# An antibody Fv against a helical recombinase surface

An arginine with a leucine one helical turn away sets the character of this site on a recombinase from Actinomycetes: charge beside hydrophobic surface. Its helix is rich in arginines, while another helical stretch mixes acidic and aliphatic side chains.

Target sequence, possibly one domain of the protein: MLPRLDELEIDLELRRIRATAEGWIGEIEGIDRALSCLRDKRADALRLTRITRQVDLGMPTVTPPR

Starting Fv: VH: EVQLVQSGAEVKKPGSSVKVSCKASGGSSSNPVISWVRQAPGQGLEWMGGIVPRYGLPNYAQKFQGRVTITADESTSTAYMELSSLRSEDTAVYYCARLLGSDYYYDSWGQGTLVTVSS VL: NFMLTQPHSVSESPGKTVTISCTRSSGSIDDEFIYWYQQRPGSAPTTVIYRDDQRPSGVPDRFSGSIDSSSNSASLTISGLKTEDEADYYCQSRGGKPLRTVFGGGTKLTVL

In silico complex, binder last:
Amino acid sequence: MLPRLDELEIDLELRRIRATAEGWIGEIEGIDRALSCLRDKRADALRLTRITRQVDLGMPTVTPPR
Amino acid sequence: EVQLVQSGAEVKKPGSSVKVSCKASGGSSSNPVISWVRQAPGQGLEWMGGIVPRYGLPNYAQKFQGRVTITADESTSTAYMELSSLRSEDTAVYYCARLLGSDYYYDSWGQGTLVTVSS
Amino acid sequence: NFMLTQPHSVSESPGKTVTISCTRSSGSIDDEFIYWYQQRPGSAPTTVIYRDDQRPSGVPDRFSGSIDSSSNSASLTISGLKTEDEADYYCQSRGGKPLRTVFGGGTKLTVL
Repeated sequence: MLPRLDELEIDLELRRIRATAEGWIGEIEGIDRALSCLRDKRADALRLTRITRQVDLGMPTVTPPR
Repeated sequence: EVQLVQSGAEVKKPGSSVKVSCKASGGSSSNPVISWVRQAPGQGLEWMGGIVPRYGLPNYAQKFQGRVTITADESTSTAYMELSSLRSEDTAVYYCARLLGSDYYYDSWGQGTLVTVSS
Repeated sequence: NFMLTQPHSVSESPGKTVTISCTRSSGSIDDEFIYWYQQRPGSAPTTVIYRDDQRPSGVPDRFSGSIDSSSNSASLTISGLKTEDEADYYCQSRGGKPLRTVFGGGTKLTVL
């Protein structure tokens, strides 16, 4: 999930860099709304990554060999 | 992992330009994603800019917009940072660093290149 | 756009514990990963903490990272201080429009 969100974010950032250079204010505003939504989803994925990593590193499990 | 080796120290006059190189070795065959960070004597780390991952378009800190040019040569696995219209306050150690992923983590750093700007 | 604010310097005796703070000025500290770099005099920075609280291979477990959402800050904690820990420490994140790297101002750790 993070790799796909990161790809979409890069594409939006590239479009924003171009729109800023051209002075396309309406397009910048639309891109910023999309970035805000994308970054909210990314923050959720970050929390899941932290939870999963903490479980894998900190707790023994029945399934993997110890 | 990847090793980053930078060009040697330079002494420059005000108003001139400097171009620092950063060669990657031991890494993947794909174009390395390199950012540039400088540090004036006794000062903190200052991000200058870098290449946006996978698409090759530079992204510069506003402070350096118009004076900095960041490029890469895939055939030699070498990144370049050129800073023009040098002033004495541009005296600093210039680092290249490899950006790993889109979360802007710098997992490998070059040794630094001292650029001294003096009359 | 936001800043990451660190204390300019901290000091503590060998064997003790020190905590270096990193406070985000606007937006939430929870939105992006926090990274910590150690820079010894005359050397390039090296990573001591990545993704808030993870240690790279070779970094001693006396280095730990944490996030405090209520104070909008991150912390680097170094226990069992050794003289070799004397260095500058930087927190770092990403953010802004356009997206950029944001470094904290740096903290000089002195081990007395």

All structures and effects on binding come from computation and are plausible estimates, not measurements. Binder residues are marked VH or VL and numbered sequentially along each chain. Each design is compared with the parent sequence, the best one so far.

## The VL framework and CDR-H2

VL Y50L is computed to be neutral. Neither tyrosine nor leucine at this framework position holds a contact with the target. The pose shifts, trading contacts such as the VH S102 hydrogen bond to target D6 for others, including a VL R94 salt bridge to the same aspartate. The edit is not kept.

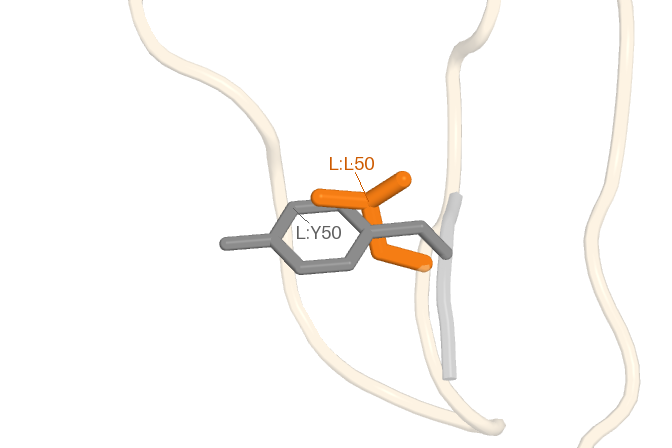
VL Y50L, with the old side chain (gray) overlaid on the pose of the new (orange); target residues, blue in other close-ups, are too distant to draw. The close-ups each come from a single predicted structure, whose polar contacts are dashed; only those that persist from model to model count as bonds in the text.

VH L57Y leaves predicted binding about the same. Leucine and tyrosine both rest against target I17, so the ring seems to add little in CDR-H2, and leucine stays.

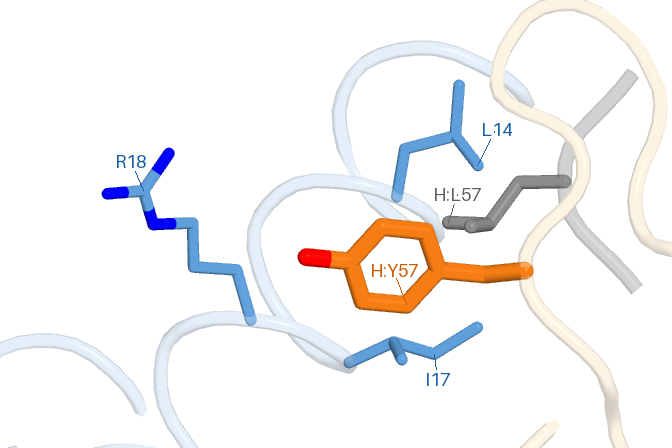
VH L57Y beside target L14, I17 and R18.

## The CDR3 loops and the acidic helix

VH S102G, VH D103G and VL L99Q together are predicted to impair binding. In the parent sequence, VH S102 hydrogen-bonds to target D6 and touches I10, VH D103 grazes target R42, and VL L99 lies against target E13. The variant cannot be placed reliably and is dropped. Two glycines may loosen CDR-H3, but no edit can be blamed individually.

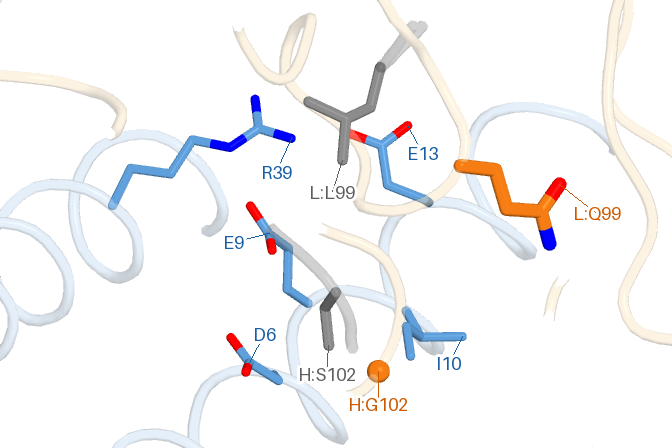
VH S102G and VL L99Q, overlaid on the parent pose near target D6, E9, I10, E13 and R39.

VH S102K alone is computed to be unfavorable. Lysine might be expected to pair with target D6, yet no dependable pose emerges. Its long side chain may fit poorly where serine meets target D6 and I10, and serine is retained.

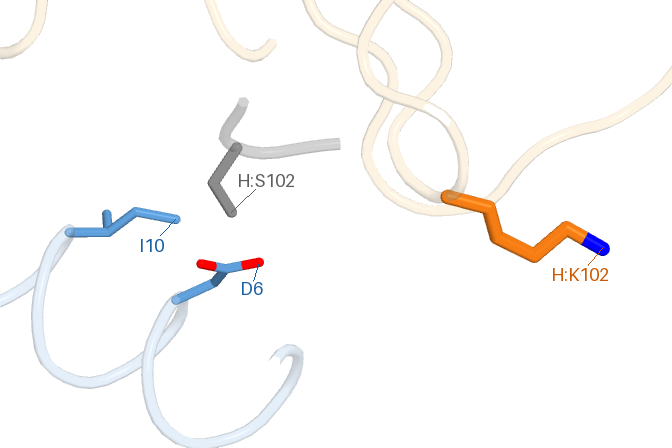
VH S102K, overlaid on the parent pose beside target D6 and I10.

VL P98I is predicted to improve binding. Proline in CDR-L3 only brushes target R16, whereas isoleucine lies against target D6 and E9 and makes a backbone hydrogen bond to E9. Replacing proline frees a backbone NH and adds a branched hydrocarbon, either of which could help. The pose also shifts, bringing VH L57 onto target I10 and E13 and the VL D30 backbone to target R50, while some other contacts lapse. This becomes the parent sequence.

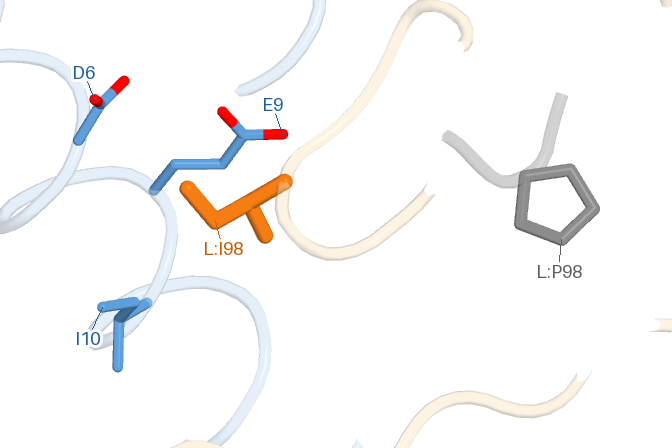
VL P98I near target D6, E9 and I10, with the old binder overlaid on the new pose.

## CDR-H3 and CDR-L1

VH G101R, VH S102G and VL F33Y come out level in the prediction. VH R101 forms a salt bridge with target E7, where glycine hardly reached D6, and the VH G102 backbone hydrogen-bonds to target R42. VL Y33 keeps phenylalanine's contacts with target L2 and L46 but loses T49, and VH L57 leaves target E13. Gains and losses may cancel, and the set is not adopted.

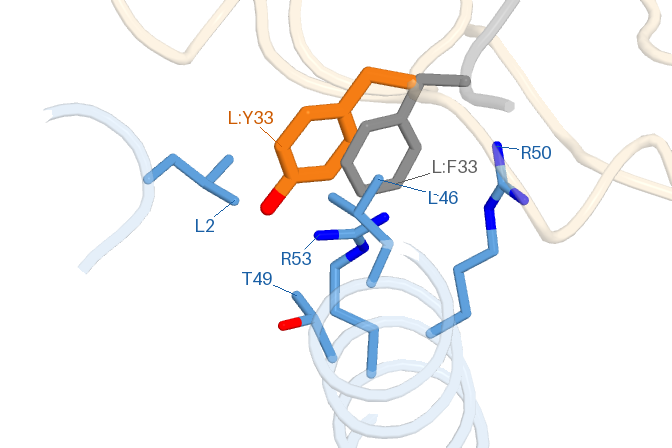
VL F33Y among target L2, L46, T49, R50 and R53.

With VH P58T, VH G101R and VL F33Y, the modelled interface improves. VH R101 again pairs with target E7, and VL Y33 again covers target L2 and L46, while VL R51 loses a backbone hydrogen bond to target R53. Arginine plausibly suits the acidic helix. VH position 58 has no lasting contact before or after, so any effect there is presumably indirect. All three edits carry forward, with the credit unresolved.

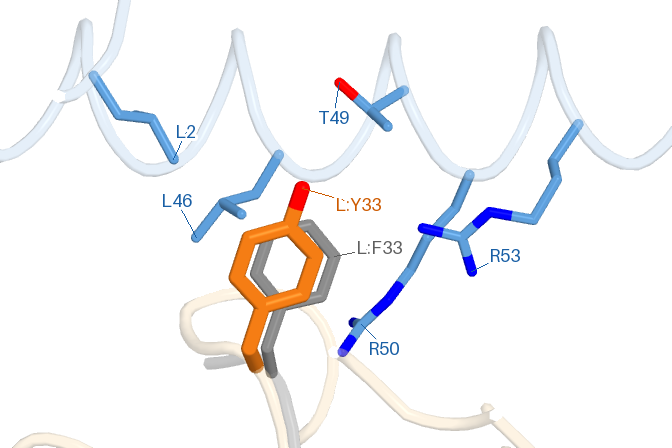
VL F33Y in this design, with target L2, L46, T49, R50 and R53.

## Around target E9, I10 and E13

VL R94Y brings a predicted loss and is discarded. The arginine forms a salt bridge with target E9 and leans on R42, despite the nearby positive charges of target R39 and R42. Tyrosine holds no contact, suggesting that these interactions are worth more than relief from repulsion.

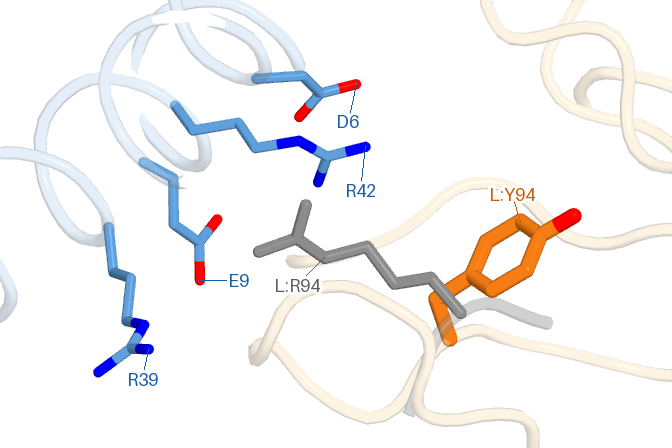
VL R94Y with target D6, E9, R39 and R42.

VH L57G comes out behind in the prediction. Leucine now spans target I10, E13 and L14, while glycine scarcely reaches L14, and CDR-L1 also loses packing against target A43 and R47. Since tyrosine was tolerated, this position appears to need nonpolar bulk more than one exact shape. Leucine stays.

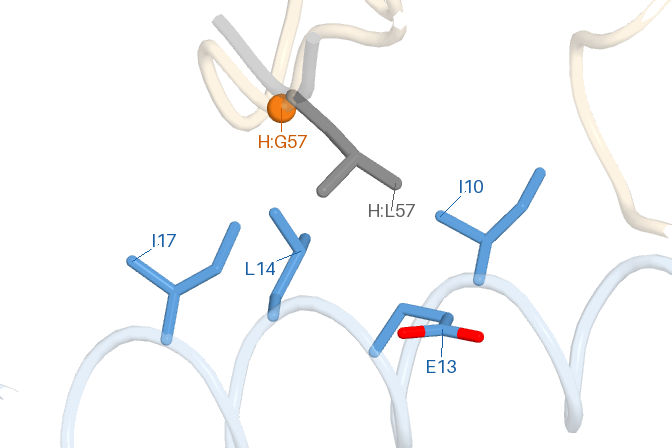
VH L57G facing target I10, E13, L14 and I17.

VH Y104N with VL I98Q gives a large predicted loss, and the pair is dropped. In the parent sequence, VH Y104 only skims target D6 and R42, but VL I98 fits against target D6, E9 and I10. The variant has no trustworthy pose. Losing the isoleucine's packing is a likely cause, although the tyrosine could matter by supporting CDR-H3.

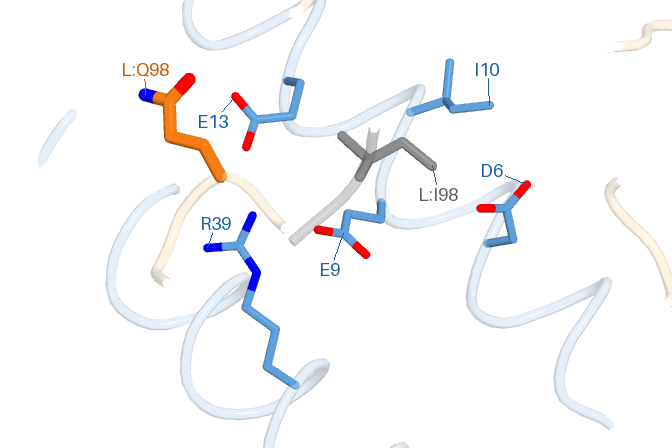
VL I98Q, overlaid on the parent pose near target D6, E9, I10, E13 and R39.

VH V52I with VH S102G is computed to be favorable. The extra carbon of VH I52 turns a marginal touch on target I10 into packing. VH G102 gives up serine's contact with target P3 and makes a backbone hydrogen bond to target R42, perhaps helped by glycine's flexibility. Both edits enter the parent sequence, though the glycine's own worth is uncertain because it also appears in unfavorable and neutral combinations.

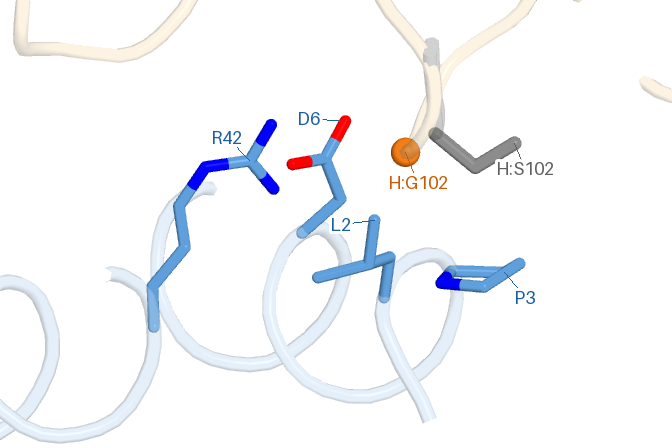
VH S102G with target L2, P3, D6 and R42.

VH L57Y with VL K97G makes no clear predicted difference. The tyrosine contacts target I10, E13 and I17, where leucine met E13 and L14. Removing the lysine loses most of its contact with target R39. Elsewhere, VL I98 loses its hydrogen bond to target E9 and VL E32 settles against target R42. The trade looks even, and neither edit is kept.

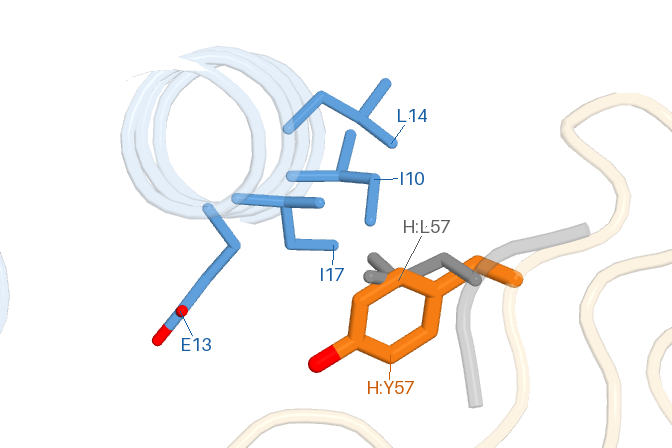
VH L57Y alongside target I10, E13, L14 and I17.

## The CDR1 loops and their neighbors

With VL Y33F and VL I98P, the modelled interface deteriorates sharply. In the parent sequence, VL Y33 covers target L2 and L46, and VL I98 contacts target E9, I10 and E13. Restoring both starting residues leaves no reliable pose, so the pair is rejected. The earlier predicted gain from VL P98I alone points toward proline as the cause, but the lost hydroxyl may contribute.

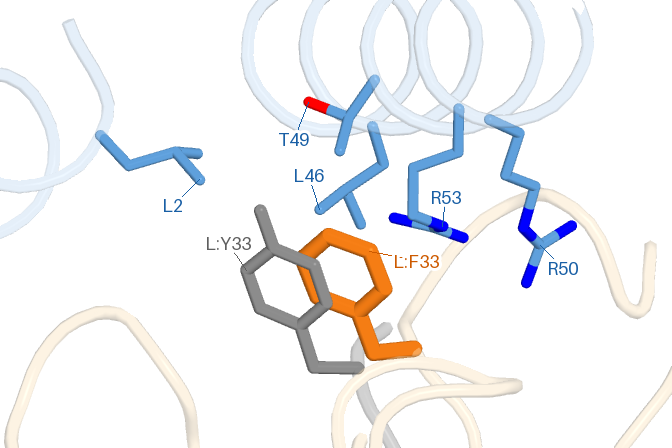
VL Y33F, overlaid on the parent pose among target L2, L46, T49, R50 and R53.

VH V33T comes out ahead in the prediction and is kept. Neither valine nor the similarly shaped, more polar threonine steadily touches the target from CDR-H1. VL E32 gains packing against target R42, but direct contacts do not explain the result.

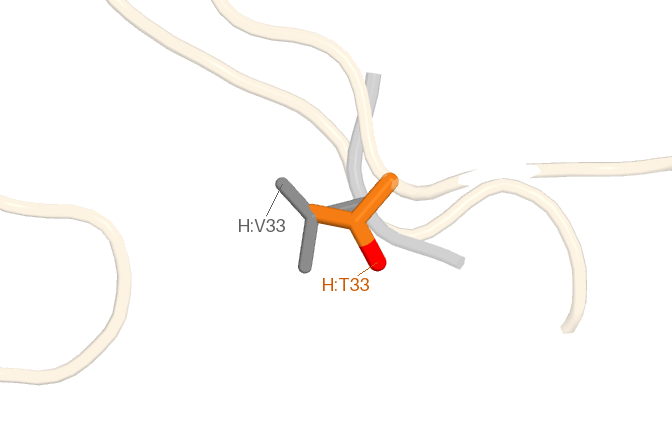
VH V33T, with no target residue near enough to draw.

VH Y55F, VL D30G and VL R94K together are computed to be neutral. VH F55 keeps the ring contacts with target I10 and L14, and VL K94 keeps the salt bridge to target E9 without arginine's close approach to like charges. VL G30 retains a backbone hydrogen bond to target R50 but loses aspartate's salt bridge there and its packing against target R47. VL D31 and VL K97 also lose contacts. Reduced repulsion may offset these losses, and the parent sequence stands.

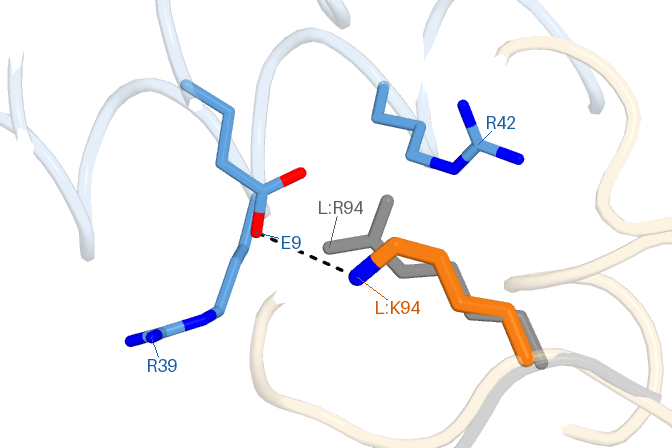
VL R94K with target E9, R39 and R42.

## The whole interface

The best design combines VH V33T, V52I, P58T, G101R and S102G with VL F33Y and P98I. It comes out far ahead of the start in the prediction, with moderate confidence in the modelled interface.

Final Fv: VH: EVQLVQSGAEVKKPGSSVKVSCKASGGSSSNPTISWVRQAPGQGLEWMGGIIPRYGLTNYAQKFQGRVTITADESTSTAYMELSSLRSEDTAVYYCARLLRGDYYYDSWGQGTLVTVSS VL: NFMLTQPHSVSESPGKTVTISCTRSSGSIDDEYIYWYQQRPGSAPTTVIYRDDQRPSGVPDRFSGSIDSSSNSASLTISGLKTEDEADYYCQSRGGKILRTVFGGGTKLTVL

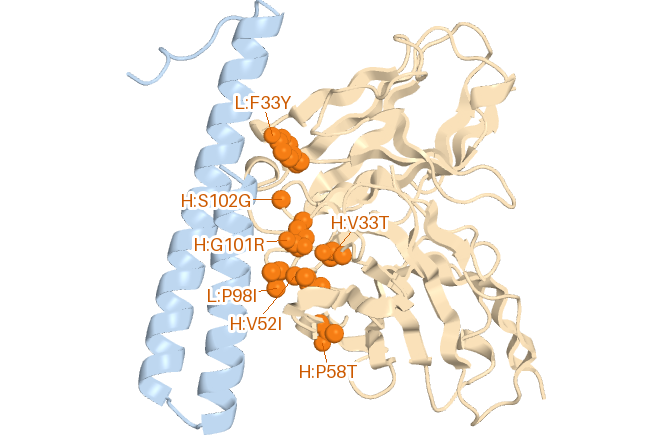
The final complex, with the target pale blue, the binder pale orange and side chains that differ from the start as orange spheres.

Along the target's acidic helix, the predictions favor hydrophobic packing flanked by positive charge. Isoleucine at VL 98 has the clearest support, covering target E9, I10 and E13. VH 57 needs bulk such as leucine or tyrosine, and VL 94 a cation for target E9. VH I52 and Y55 add packing around target I10, while VH R101 pairs with target D6 in the final model.

Along the basic helix, the favored design offers carboxylates and backbone hydrogen bonds. VL D30, D31, E32, D52 and D53 meet target R42, R47, R50 and R53, the VH G102 backbone reaches target R42, and an aromatic ring at VL 33 covers target L2 and L46. None of these is tested alone.

The predictions argue against proline at VL 98, glycine at VH 57, tyrosine at VL 94 and lysine at VH 102. Glutamine at VL 98 is also suspect, though it is tried only in combination.